Improving a minibinder against a Streptomyces DUF6415 protein

The target is a DUF6415 family natural product biosynthesis protein from Streptomyces.

Target sequence: MHTSTHTVLHDPDGLIEAELPLDREPYECLVKAVLAWTGEDTLAERDYEQIGLQLTGHARAVASDVRRRANQLPKDSGPRALADVVLREAEGRLSTTLEGTVRCVQNRARLVRALYERLDRLEAAALAPEKVAPSSS

Starting binder sequence: MSVEKLTREELEEILERSYEMAERLKDTPDFPPTFYSYILEYIKLYKKGKLTYRQIQKLVAIYLDLKILDKQDERRKRKRRRRR

Computed backbone of the complex, before any changes:
């Protein structure tokens, strides 16, 4: 008998979470709380690390969903091209070492927010192919 | 190395502390409105032995969020008391 030891608390690579529908509310709330922190954070060092790990894993899961949704759009579409740029930037940011600092954790939170903004734009593009014409001025 | 194993005792403590923090914070403006019901649901599932791995991960995210909010509430209360 052997308990699962490495996936019980969190999924930092986002591998399990990417296989399931996203539940964004708890993580969006966590992002909001992290970004409201003014650098007077006195949380335990383990808490910084755990928050950073949660946000990193969630960012990878959202990025996977962004990739999947972008691939459902025509190759030459603008929304797909923008998603490709955002995903390339996300990969670069996520490849850096996760530090247990307020700055590193906040940077991860901003990345999660940016990825969700992109995901929402891709969903809007898929549901309303009749995009609002550019405003004439 | 990025994953920590939770013992039954640690999971029970996380559930208890999350409930306690939610009770203190539920009427504050920054409290996410769905967290209280999530915690109650997870307590029920835990007692039935049906709390899944994914639900534990989400519980940990909620717990960490509440620790941030609880600390900010303590700081806010300290500032208000400075005039006594």
């Amino acid at each position: 008998m052997h308990t699962s030891t490495h996936t019980v608390l969190h999924d930092p690579d986002g591998l399990i979470e990417a296989e399931l529908p996203l539940d964004r509310e708890p993580y969006e709330c966590l992002v909001k709380a992290v970004l409201a922190w003014t650098g007077e954070d006195t949380l335990a060092e383990r808490d910084y690390e755990q928050i950073g790990l949660q946000l990193t894993g969630h960012a990878r899961a959202v990025a996977s969903d962004v990739r999947r949704r972008a691939n459902q759009l025509p190759k030459d579409s603008g929304p797909r091209a923008l998603a490709d740029v955002v995903l390339r930037e996300a990969e670069g940011r996520l490849s850096t070492t996760l530090e247990g600092t307020v700055r590193c954790v906040q940077n991860r939170a901003r990345l999660v927010r940016a990825l969700y903004e992109r995901l929402d734009r891709l969903e809007a593009a898929a549901l309303a192919p009749e995009k609002v014409a550019p405003s004439s001025s | 190395m990025s994953v920590e194993k939770l013992t039954r005792e640690e999971l029970e403590e996380i559930l208890e502390r999350s409930y306690e923090m939610a009770e203190r914070l539920k009427d504050t403006p920054d409290f996410p409105p769905t967290f209280y019901s999530y915690i109650l649901e997870y307590i029920k599932l835990y007692k039935k032995g049906k709390l899944t791995y994914r639900q534990i991960q989400k519980l940990v995210a909620i717990y960490l969020d509440l620790k941030i909010l609880d600390k900010q509430d303590e700081r806010r209360k300290r500032k208000r008391r400075r005039r006594r």

Every structure and every effect on binding described here comes from computed models of the complex, not from measurement.

1. The first round applies I68M+Q72L to the starting design and is expected to reduce affinity sharply. Binder I68, on helix 3, nestles among target A33, W37 and I51, while binder Q72 only grazes the edge of that patch. The variant cannot be placed reliably on the target, so its contacts are unknown. A branched isoleucine may fit this hydrophobic site better than a flexible methionine, but the effects of the two replacements cannot be separated. The starting design remains the incumbent.

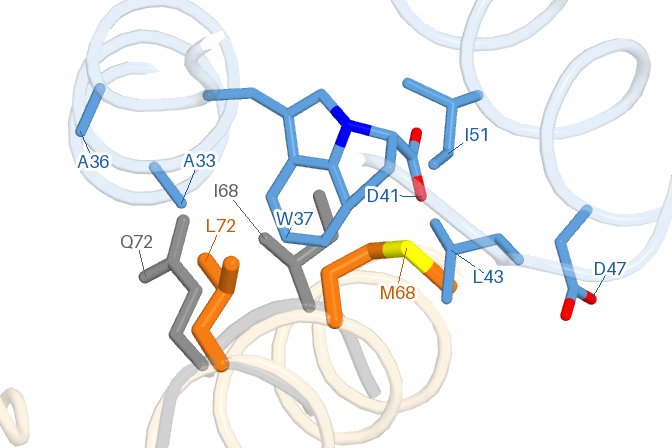
I68M+Q72L overlaid on the earlier pose near target A33, A36, W37 and I51, with old side chains gray, new ones orange and target residues blue. The close-ups each come from a single predicted structure, whose polar contacts are dashed; some don't hold up in repeat predictions, and the text doesn't count them.

2. L64Y comes out far ahead in the prediction. The leucine on binder helix 3 rests against target Q50 and I51, and tyrosine keeps those contacts while also reaching target D47. Its broad ring probably covers more of this target helix, and its polar tip may suit a surface that mixes polar and hydrophobic groups. The variant becomes the incumbent.

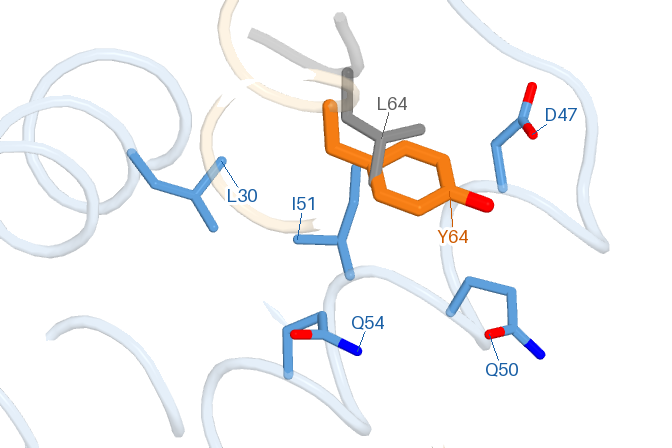
L64Y with target L30, D47, Q50, I51 and Q54.

3. L6M+I56V is expected to enhance affinity. In the binder's N-terminal loop, L6 only brushes target T7, whereas M6 forms a backbone-to-backbone hydrogen bond with it. On helix 3, binder I56 has no lasting partner, but V56 leans against target L9. The pose also shifts, and binder R54 gains hydrogen bonds with target E17 and the backbone of target L20. The benefit may come from this reseating, though neither replacement can be credited alone. Both are carried forward.

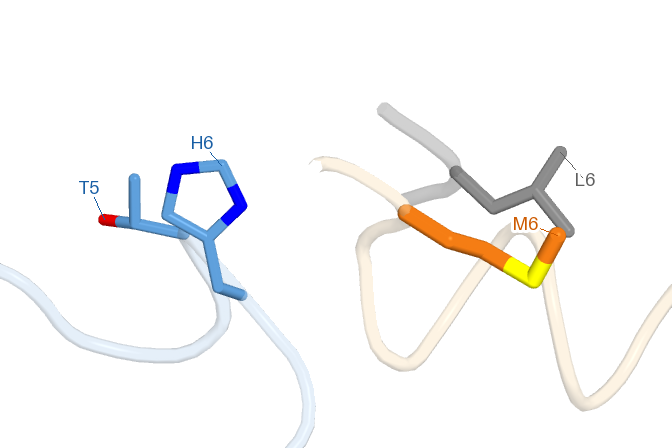
L6M beside target T5 and H6.

4. With R8E+Y38R+K58S, the design comes out ahead in the prediction. Binder Y38, on helix 2, hardly meets target E25, but R38 forms salt bridges with target D23 and E25 and lies against target P26. On helix 3, binder K58 gives up its salt bridge to target D23, and S58 makes a hydrogen bond there instead. Binder position 8, on helix 1, stays marginal. Elsewhere, binder A61 gains contact with target P26, and binder M6 loses its backbone bond to target T7. An arginine spanning the acidic pair is a plausible source of the gain, although this round does not isolate it. All three replacements join the incumbent.

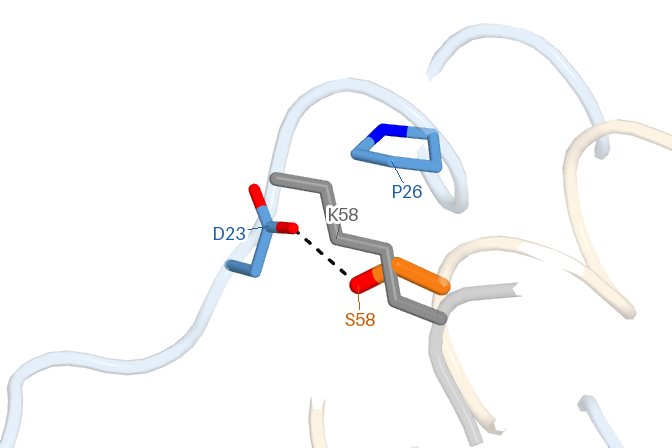
K58S with target D23 and P26.

5. M1L leaves predicted affinity about the same. The binder's first residue, as methionine, skims target Q50 and L53; as leucine, it hydrogen-bonds to Q50 through its backbone. A bond from a presumably mobile chain end may be worth little. The incumbent keeps M1.

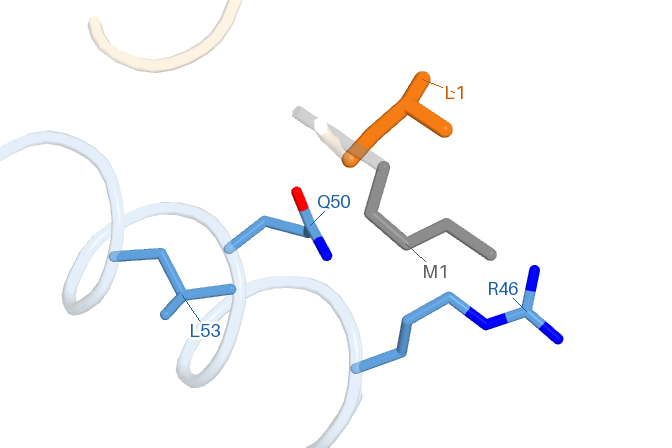
M1L near target R46, Q50 and L53.

6. A61D falls far behind in the prediction. The alanine on binder helix 3 sits against target P26 and Y27. Aspartate keeps those neighbors, touches target L30 and hydrogen-bonds to target Q54. Some other contacts appear, but binder R54 loses its hydrogen bond to the backbone of target P21, and binder Q57 loses its backbone bond to target Y27. Burying a charge in this largely nonpolar spot probably costs more than the new contacts return. The replacement is dropped.

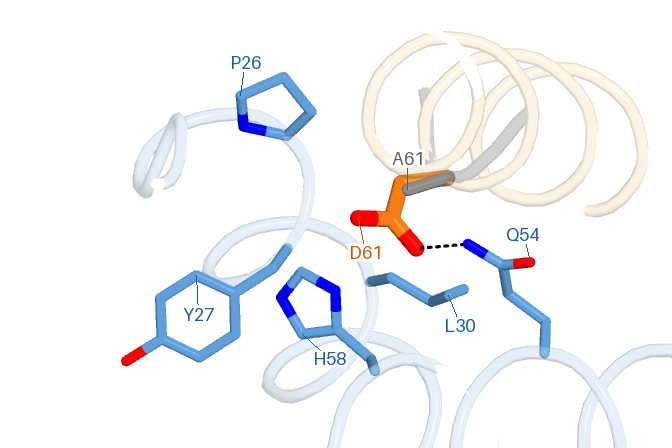
A61D among target P26, Y27, L30, Q54 and H58.

7. M6I+V60M is expected to reduce affinity. Binder M6 lightly touches target H6 and T7, and I6 has no persistent contact. On helix 3, binder position 60 lies against target Q54 as either valine or methionine, and binder R75 gains a hydrogen bond to the backbone of target E40. These small changes do not explain the loss or show which replacement causes it. The incumbent stands.

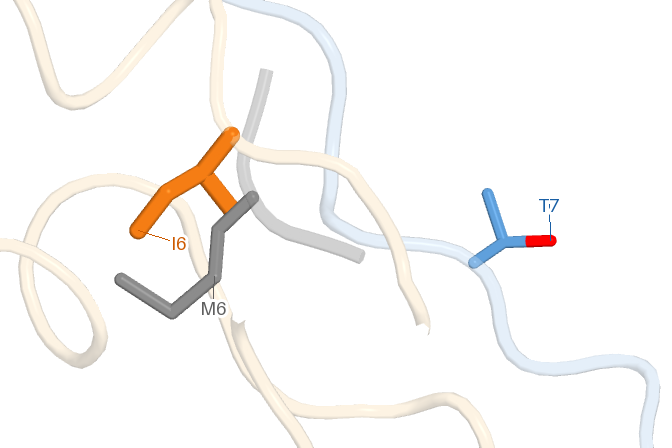
M6I beside target T7.

8. S58H is expected to reduce affinity greatly. Binder S58 hydrogen-bonds to target D23, whereas histidine presses against target D23 and Y27 without that bond. Binder R54 also loses its hydrogen bonds to the backbone of target L20 and P21, and binder R75 loses its salt bridge to target D41. The ring may be too bulky here, keeping helix 3 from settling closely on the target. The incumbent retains serine.

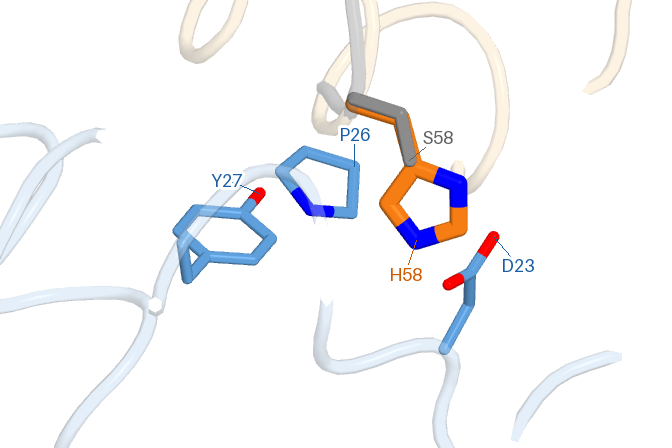
S58H with target D23, P26 and Y27.

9. Y53R+D73E comes out roughly level in the prediction. Both positions are on binder helix 3. Y53 makes only glancing contact with target L9, H10 and E17, which arginine does not sustain, and binder position 73 has no stable partner with either acid. Neither side chain seems to matter much to the present interface, and neither replacement is kept.

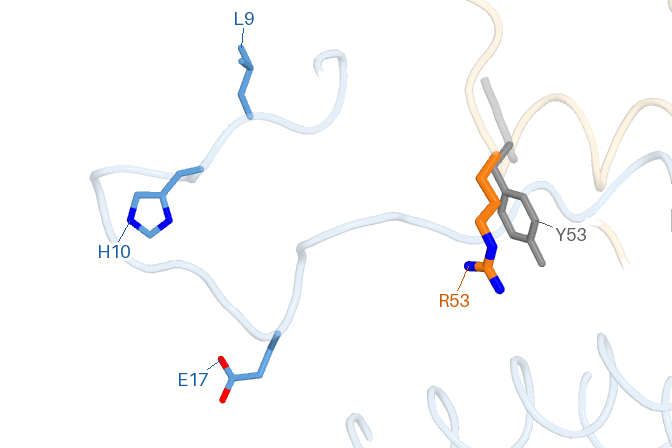
Y53R near target L9, H10 and E17.

10. The prediction puts K67R+R75K far behind the incumbent. On helix 3, binder K67 lies against target D47 and forms a salt bridge with it, while binder R75 lies along target E40 and D41 and pairs with the latter. The variant yields no trustworthy arrangement of the complex from which to read contacts. Both replacements preserve charge, so the reach and shape of at least one of these side chains appear to matter. The pair is discarded.

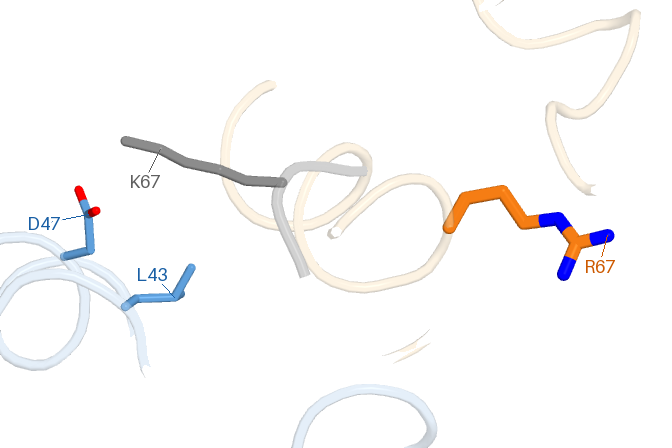
K67R overlaid on the earlier pose, with target L43 and D47.

11. V56M+A61Y+R75T is expected to reduce affinity severely. Along helix 3 of the incumbent, V56 just reaches target L9, A61 fits against target P26 and Y27, and R75 forms its salt bridge with target D41. The variant's position on the target is too uncertain to interpret. Tyrosine could overfill the space that alanine occupies, and threonine cannot form a salt bridge, but the blame cannot be assigned to any one replacement. The incumbent is unchanged.

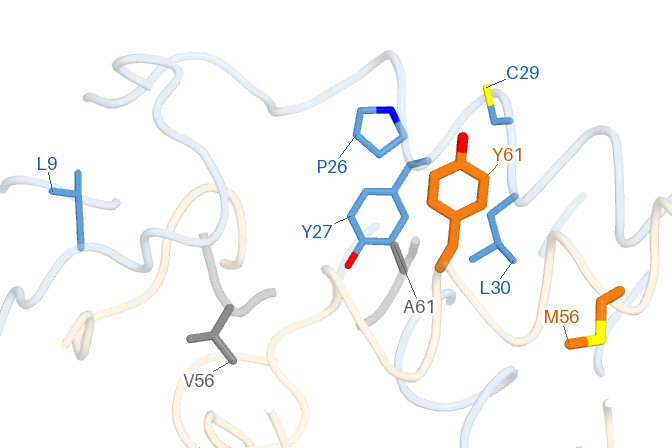
V56M+A61Y with target L9, P26, Y27, C29 and L30.

12. V3P+S58K comes out behind in the prediction. Position 3, in the binder's N-terminal loop, makes no lasting contact before or after. Lysine at binder position 58 exchanges the hydrogen bond to target D23 for a salt bridge, while binder R54 loses its hydrogen bonds to the backbone of target E17, L20 and P21. The resemblance to round 8 suggests that a large residue at 58 disturbs R54, although an effect of the proline cannot be excluded. Neither replacement is carried forward.

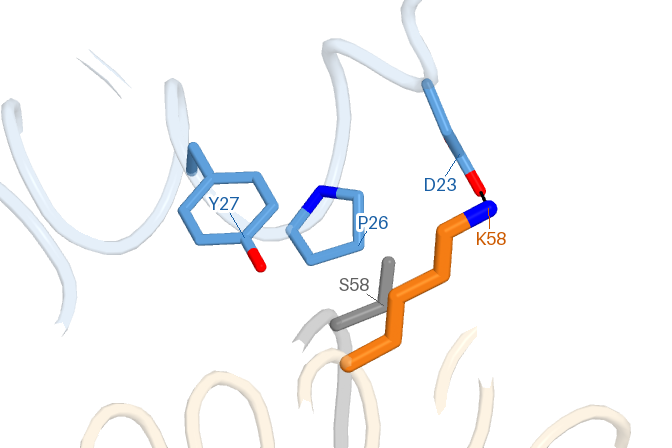
S58K with target D23, P26 and Y27.

13. Predicted affinity hardly moves with T52S+V60T+Q72K. Binder T52, in the loop before helix 3, loses its faint contact with target L9 and H10, and binder position 72 loses an equally faint one with target A36 and D41. Binder T60, similar in shape to valine, still meets target Q54. The salt bridge from binder R75 to target D41 disappears, which suggests that it is not essential. The incumbent stays.

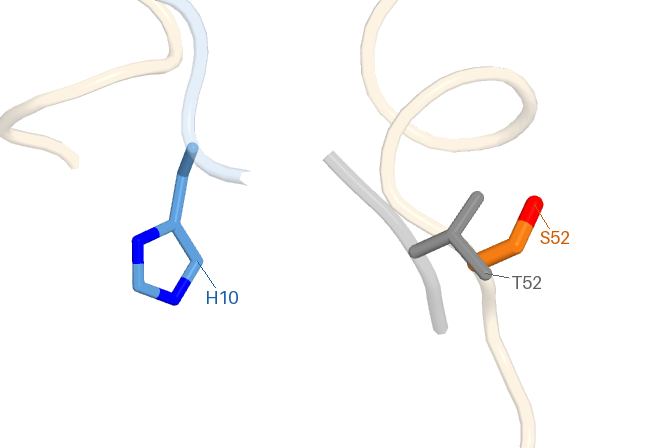
T52S beside target H10.

14. E8R+S58T+D65T finishes about even with the incumbent in the prediction. Binder position 8 grazes target T7 instead of H6. Binder T58 keeps the hydrogen bond to target D23 and touches target P26, as binder A61 loses its own contact with that proline. On helix 3, binder T65 behaves like the aspartate, lying against target C29 and L30 and hydrogen-bonding to the L30 backbone. A small hydroxyl side chain thus seems sufficient at 58, and a charge seems unnecessary at 65. The replacements are not adopted.

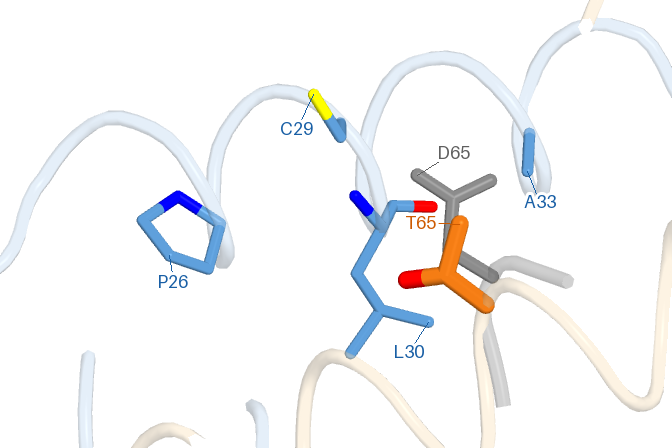
D65T with target P26, C29, L30 and A33.

15. T34G+Y53R+D65T is expected to reduce affinity. Binder T34, on helix 2, touches and hydrogen-bonds to target E25. The variant takes a different pose, in which binder G34 only brushes target D47 and binder R53 has no regular partner. Binder T65 lacks the bond to the target L30 backbone and merely skims target L30, I51 and Q54. Since Y53R and D65T are each tolerated in other combinations, suspicion falls on glycine, which removes the hydroxyl and may loosen the helix, but it is not tested alone. The incumbent holds.

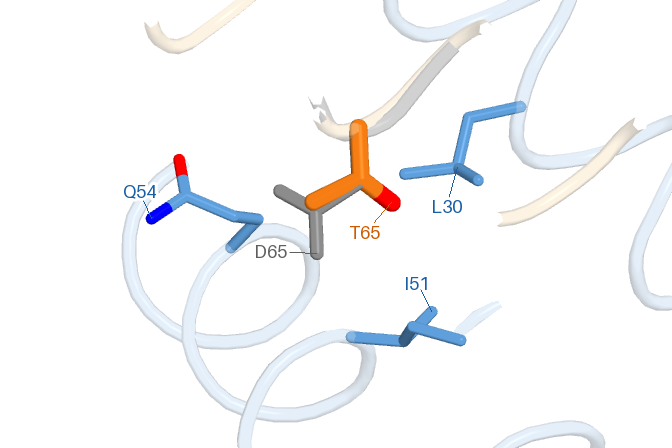
D65T with the old binder overlaid on the new pose, near target L30, I51 and Q54.

16. E8L+V60A makes little difference to predicted affinity. Binder position 8 trades a slight contact with target H6 for one with target T5. Binder V60 rests on target Q54, which the shorter alanine scarcely reaches, and the salt bridge between binder R75 and target D41 is lost again. These contacts appear dispensable here, and the incumbent is retained.

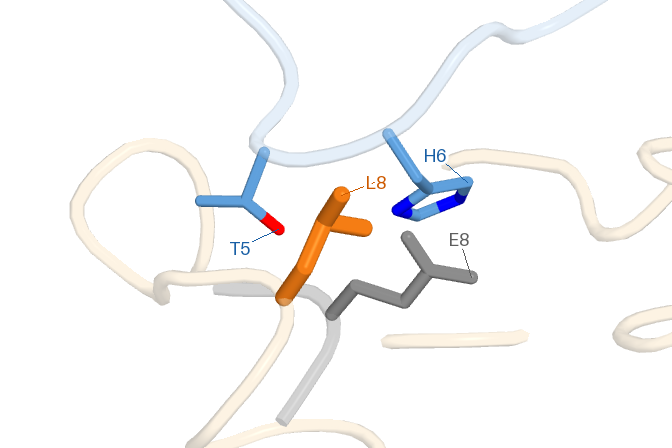
E8L near target T5 and H6.

The best design is the incumbent established in round 4. It carries L6M+R8E+Y38R+I56V+K58S+L64Y, comes out far ahead of the starting design in the prediction, and has a confidently modelled interface.

Final binder sequence: MSVEKMTEEELEEILERSYEMAERLKDTPDFPPTFYSRILEYIKLYKKGKLTYRQVQSLVAIYYDLKILDKQDERRKRKRRRRR

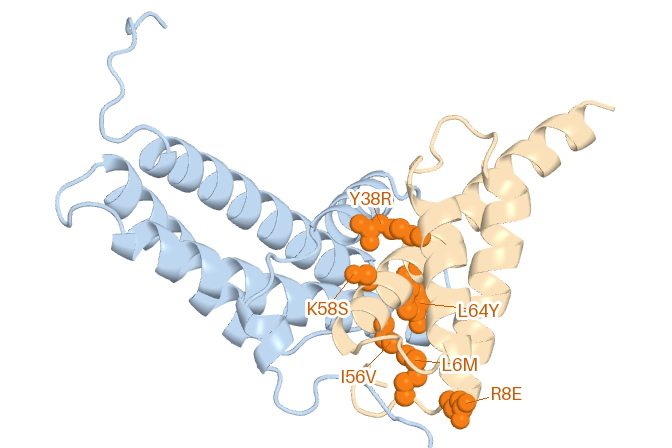
The whole final complex, with the target pale blue, the binder pale orange and the side chains that differ from the start as orange spheres.

Against this target, the predictions favor an interface carried by binder helix 3 with support from helix 2. The clearest preference is for tyrosine over leucine at binder position 64, across target D47, Q50 and I51. The models also favor keeping a small nonpolar residue at binder 61, against target P26 and Y27, and probably a branched hydrophobic one at binder 68, among target A33, W37 and I51.

The favored polar contacts depend on fit. Binder 58 does best with a small hydroxyl side chain facing target D23, leaving binder R54 bonded to the backbone of target E17, L20 and P21. Binder 65 accepts aspartate or threonine beside target L30. Binder K67 and R75 are best left as they are, facing target D47 and the target E40 and D41 pair, although the D41 salt bridge itself can be lost. On helix 2, the predictions favor binder T34 and R38 against the acidic patch of target D23 and E25, while binder F35 and nearby P32 cover target C29.

The predictions argue against aspartate at binder 61 and histidine at binder 58. With less certainty, because the replacements come in groups, they also disfavor tyrosine at 61, lysine at 58, glycine at 34, and even conservative swaps at 67, 68 and 75. Binder positions 1, 8, 52, 53 and 73 tolerate the replacements tried, as does 60 when it stays small, but none shows a predicted gain that can be credited to it.